Engineer: The target is a lipid/polyisoprenoid-binding YceI-like domain-containing protein from Flavobacteriaceae.

Target sequence: MQRFITLFFICLYFIGYTQESSIDFVIKNVGVNVDGHFNTFAIQANISKEGRLERITSTIEVKSIETGIDSRDEHILKEDYFDAEKHKSIALKSTKINKLDTGSFEVVANLTIKGKTKTISIPVMLQKIKGYYKITANFEINRKDFGVGGGSFVLGKTVKITVVHYQDL

Starting minibinder: MSEEERKRELARVEAEKKAFEAAKEKAKKEMDEILKFLFSSGSPSDEERKKLKKMFKEFLEEFQEQNDMYEKEIKKLKQ

Analyst: All structures and binding effects here are computed predictions, not experimental measurements.

Engineer: What does E9K/M31L/F37A/E73Q do to the starting binder?

Analyst: It is predicted to bind better and becomes the reference, the design that later edits build on. On binder helix 2, E73 sat close to the target's negative D70. Neutral Q73 keeps the hydrogen bond to that residue's backbone and the contact with target I69, probably with less repulsion. The other edited positions, on helix 1, make no lasting target contact, and binder R12 and V13 let go of target G68 and I69. No edit can be credited alone.

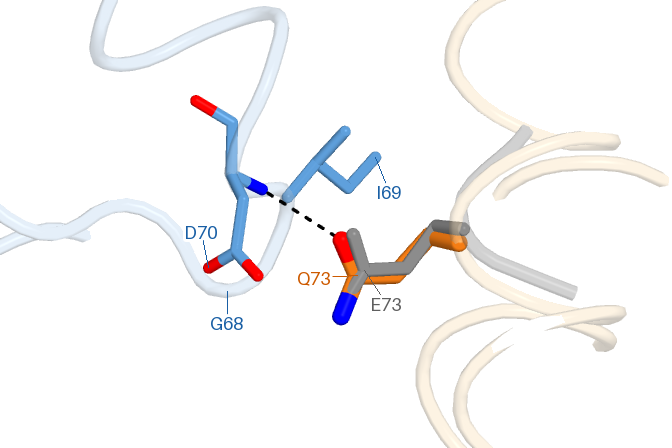
E73Q near target G68, I69 and D70, with the old side chain gray, the new one orange and target residues blue. These views use one predicted model apiece and draw its polar contacts as dashes; the description keeps to bonds found in a majority of the models.

Engineer: What about F20K/K24N/Q73K/K76M?

Analyst: Predicted binding is far worse, with no reliable placement of the binder. The edits remove binder F20's ring from target V30 and binder K76's salt bridge to target D70. Either loss could matter.

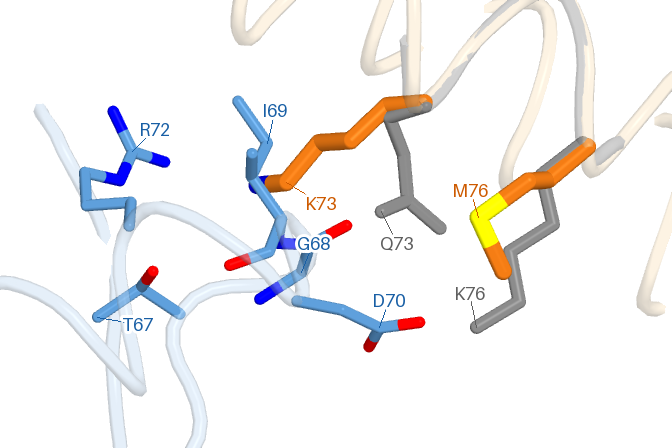
Q73K/K76M, laid onto the reference pose, near target I69, D70 and R72.

Engineer: And M55L/F63Y/Q66Y/M69H, all on helix 2?

Analyst: This round is predicted to bind far worse. Binder Y66 trades a hydrogen bond to target N29 for one to target Y81. The other edited residues keep their partners, and binder H69 even adds a hydrogen bond to target S71, so the contacts hardly explain the drop.

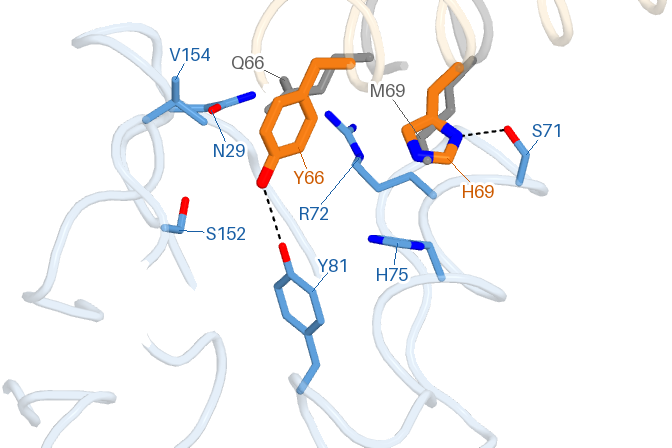
M69H/Q66Y with target N29, S71, R72, H75 and Y81.

Engineer: How does A19I/E62L/M69W/Y70V fare?

Analyst: It is expected to bind far worse, and its pose is too uncertain to read. Leucine cannot make binder E62's side-chain hydrogen bonds to target S152 and the F153 backbone. That may contribute, as may the size changes at the other positions.

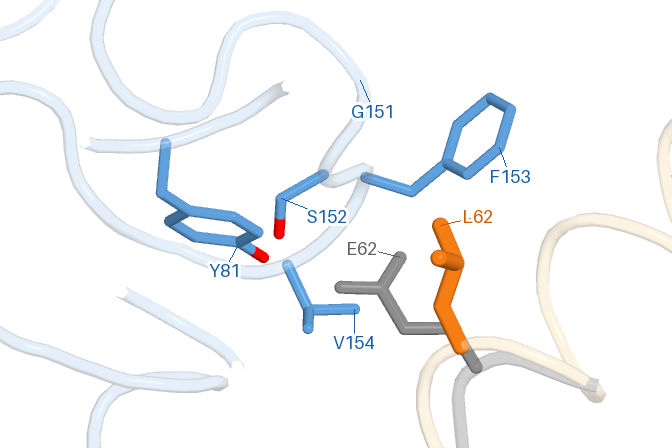
E62L, laid onto the reference pose, beside target S152, F153 and V154.

Engineer: What happens with A19L/A23M/F63V/K72R?

Analyst: Predicted binding is about the same, so the reference stays. On helix 1, binder L19 still meets target V32, and M23 reaches both V30 and V32 of the target. On helix 2, the smaller V63 only grazes target V30 and V154. Gains and losses in nonpolar contact may cancel.

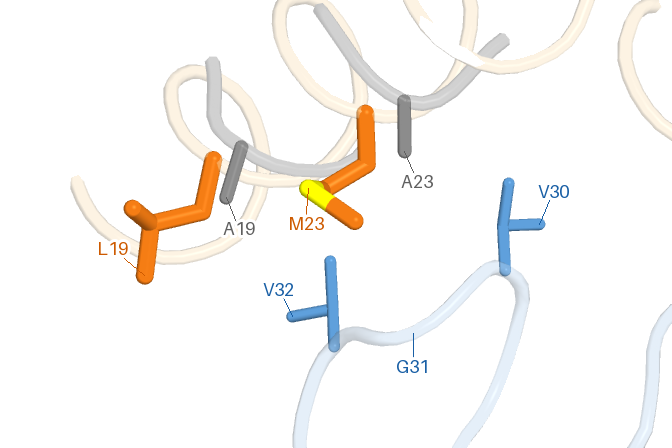
A23M/A19L against target V30, G31 and V32.

Engineer: And F59V by itself?

Analyst: The design is predicted to bind better and becomes the new reference. On helix 2, valine rests against target F153 and V154, as phenylalanine did, and binder V13 regains target I69. A smaller nonpolar side chain may let the helices settle more comfortably against the target.

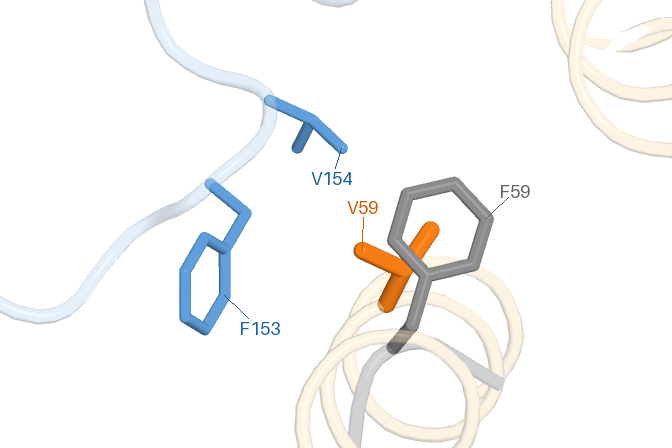
F59V beside target F153 and V154.

Engineer: What does M69F do?

Analyst: It is predicted to bind far worse. Binder M69 lay across S71, R72 and H75 on a target helix, whereas the ring leaves H75 for target I69. Binder Y70 loses target I69, and binder Q73 loses target D70. Binder K9 gains a salt bridge to that aspartate, but binder R12 nears the like-charged target R72. A rigid ring seems to fit less well than flexible methionine.

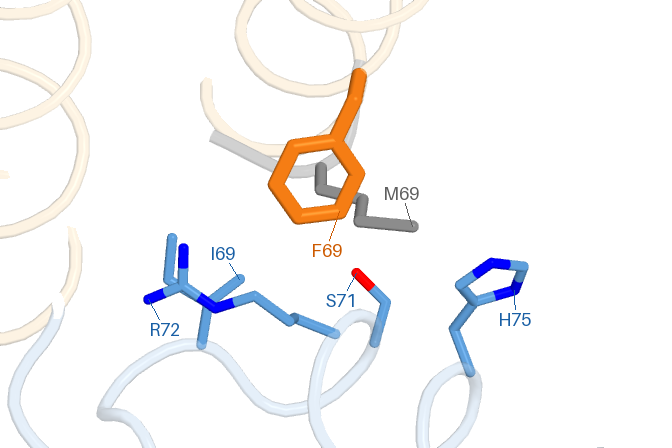
M69F among target I69, S71, R72 and H75.

Engineer: How about R12Y/E58L/E62Q/Y70T?

Analyst: The prediction is worse binding. Binder Q62 lacks the glutamate's hydrogen bonds to target S152 and F153, while binder A19, A23 and F63 each lose nonpolar contact. New hydrogen bonds, from binder Y12 to the target D35 backbone and from binder Q66 to target R72, apparently fail to compensate.

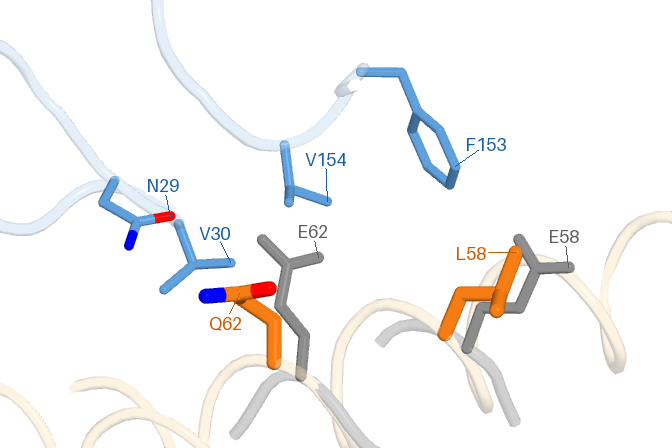
E62Q/E58L near target V30, F153 and V154, with the old binder laid onto the new pose.

Engineer: What comes of R12E/E16Y/M55Q/K76R?

Analyst: Far worse predicted binding, without a trustworthy pose. Tyrosine cannot replace binder E16's salt bridge to target R72, and glutamine is more polar than binder M55, which lay against target F153. Binder R76 keeps its positive charge, but its own effect is unknown.

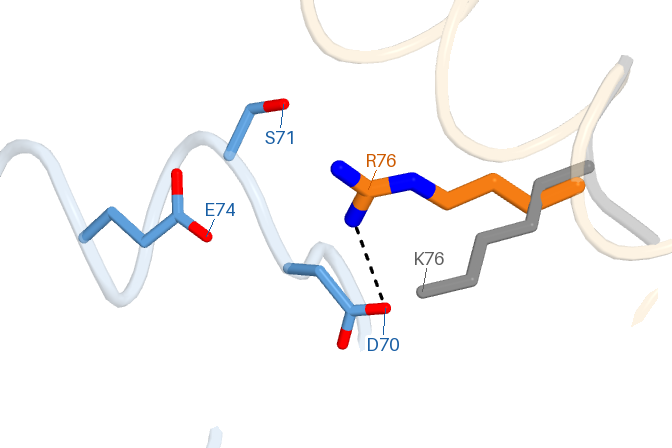
K76R near target D70, S71 and E74.

Engineer: And A23F/E58W/Q66T/M69L?

Analyst: This too is predicted to bind far worse. The pose shifts, and binder M55 and V59 come off target F153. Shorter T66 loses the hydrogen bond to target N29, and binder L69 meets target I69 instead of the helix that methionine covered. The added rings may also help displace the binder.

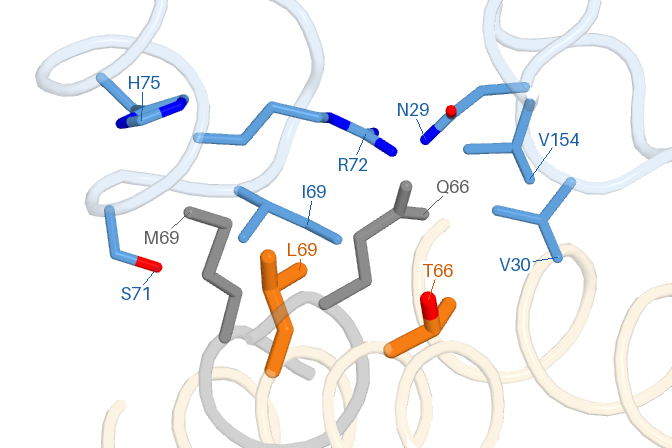
M69L/Q66T with target N29, I69, S71, R72 and H75.

Engineer: What does Y70L do alone?

Analyst: Binding is predicted to get worse. This helix 2 position still touches target I69, so a change of partner doesn't explain it. Tyrosine's broad ring may cover the site better, which also fits the earlier valine and threonine variants.

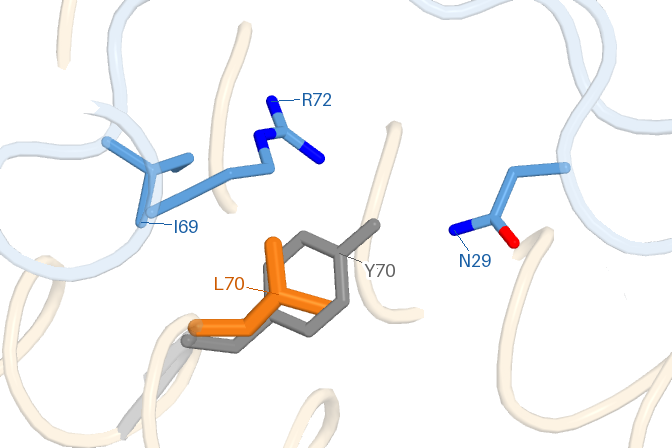
Y70L near target N29, I69 and R72.

Engineer: How does E16A/V59T/Q73R/K76I turn out?

Analyst: It is predicted to bind far worse, in a different pose. The salt bridges to target R72 and D70 both vanish, binder R73 lacks the backbone hydrogen bond to D70, and binder T59 leaves target F153 and V154. The lost charge pairs may have helped orient the binder.

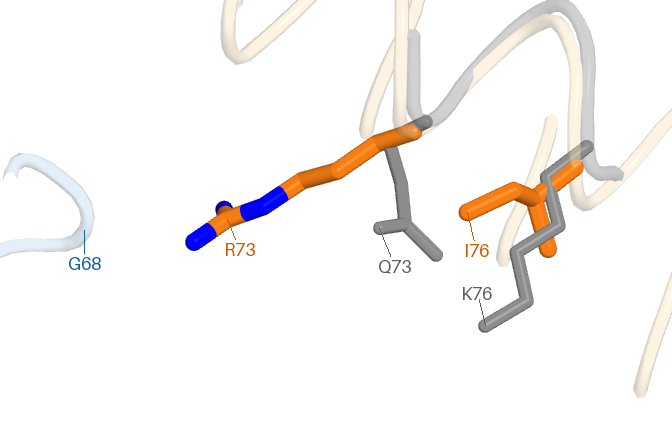
Q73R/K76I with target G68, the old binder laid onto the new pose.

Engineer: What about F20M/E62R/F63Y/M69L?

Analyst: Predicted binding is far worse. Binder R62 loses the hydrogen bonds to target S152 and F153, and binder L69 only brushes the target. Binder Y63 gains a hydrogen bond to the target V30 backbone but leaves target V154. Binder M20 adds contact with target V32, apparently too little to offset the losses.

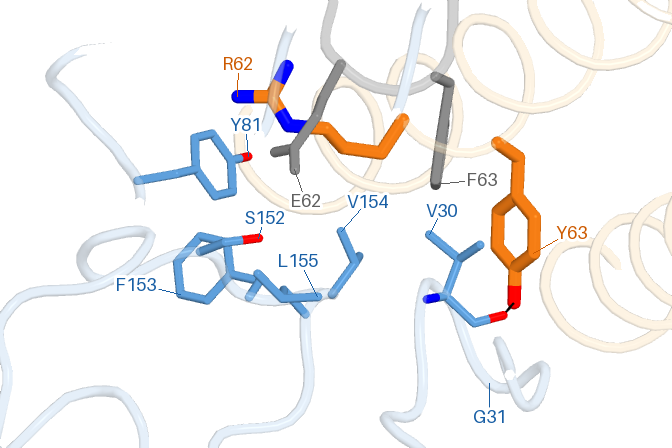
E62R/F63Y near target V30, S152, F153 and V154.

Engineer: And the single edit E62P?

Analyst: It is expected to bind far worse. Proline keeps only the contact with target V154, and binder V13, A23 and M55 lose their partners too. Missing hydrogen bonds would fit every replacement at this position, though proline may also distort helix 2.

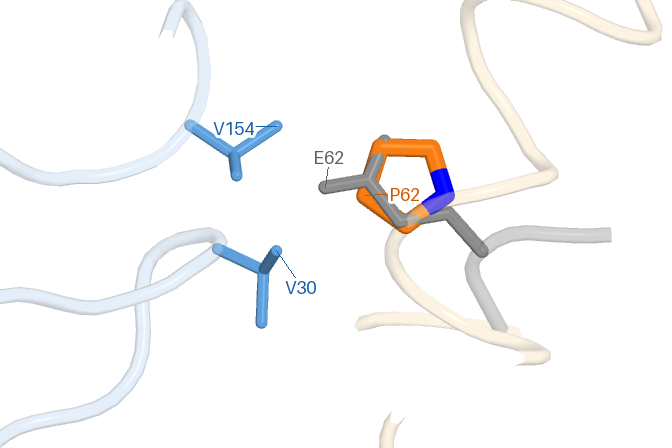
E62P near target V30 and V154, with the old binder laid onto the new pose.

Engineer: What does E58Q change?

Analyst: Predicted binding stays about level, and the edit is not kept. On helix 2, glutamine still lies against target F153 and adds a hydrogen bond to the target G151 backbone. Neither that bond nor the original charge seems to matter much.

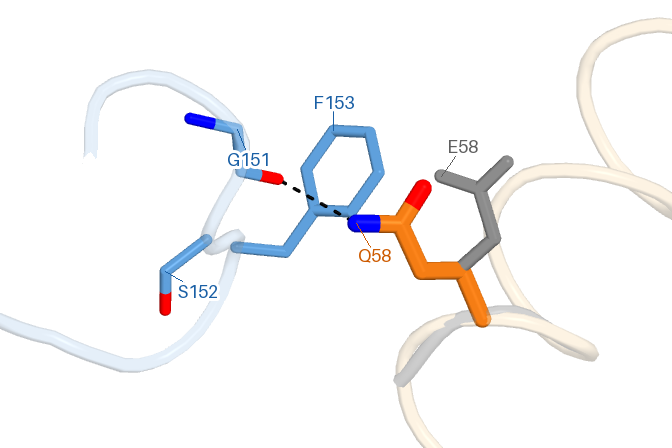
E58Q beside target G151, S152 and F153.

Engineer: How does R12L do?

Analyst: It is predicted to bind about equally well, leaving the reference in place. On helix 1, arginine only skimmed target D35 and leucine makes no lasting contact, so there was probably little to lose.

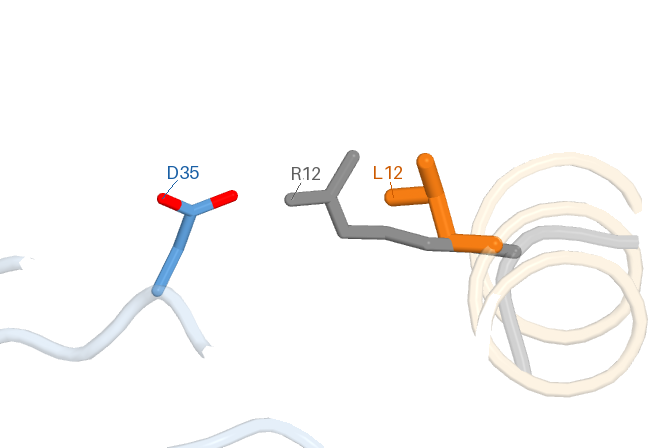
R12L near target D35.

Engineer: And A19E?

Analyst: The predicted binding is essentially unchanged. Glutamate still touches target V32, perhaps through its nonpolar stem, although binder V13 slips off target I69. The edit is not carried forward.

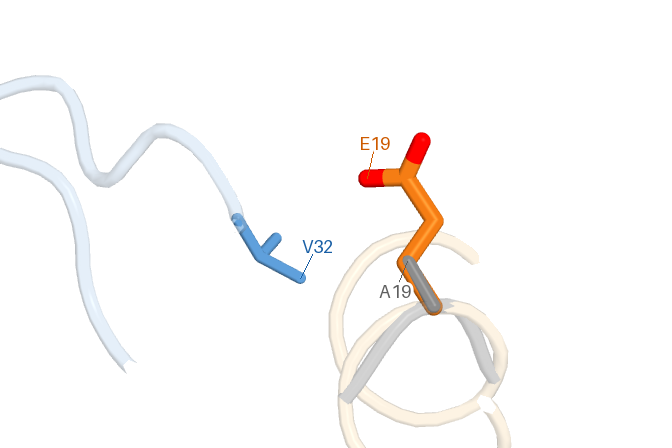
A19E beside target V32.

Engineer: Which design comes out best overall?

Analyst: The one carrying E9K/M31L/F37A/F59V/E73Q. It is predicted to bind better than the start, with a confidently modelled interface.

Final sequence: MSEEERKRKLARVEAEKKAFEAAKEKAKKELDEILKALFSSGSPSDEERKKLKKMFKEVLEEFQEQNDMYEKQIKKLKQ

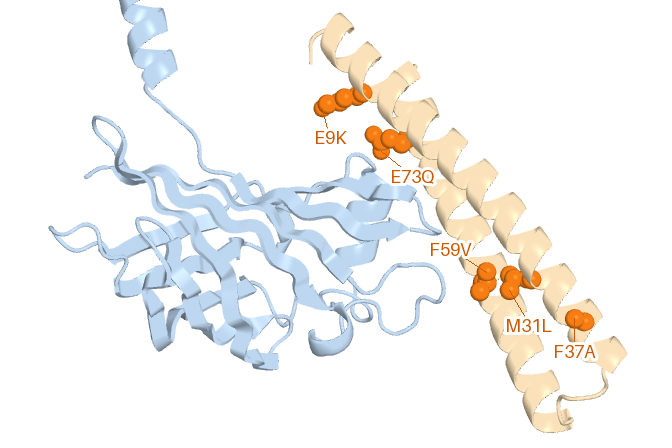
The final complex, with the target pale blue, the binder pale orange and side chains that differ from the start as orange spheres.

Engineer: What does this target want from a binder?

Analyst: The predictions favor nonpolar cover for target V30, V32, F153 and V154, supplied by binder A19, F20, A23, M55, V59 and F63. Valine is preferred to phenylalanine at binder position 59. Around target I69 to H75, they favor flexible M69 and aromatic Y70 on the binder, both supported by single edits.

The favored designs also keep binder E62 hydrogen-bonded to target S152 and F153, and binder Q66 to target N29. They pair binder E16 with target R72, and place binder K76 and neutral Q73 beside target D70. That evidence comes mostly from grouped edits, so it is less certain.

Binder positions 12, 19 and 58 tolerate some change without predicted gain. The predictions argue against proline at binder position 62, a ring at 69, a smaller side chain at 70 and, more tentatively, giving up the salt bridges.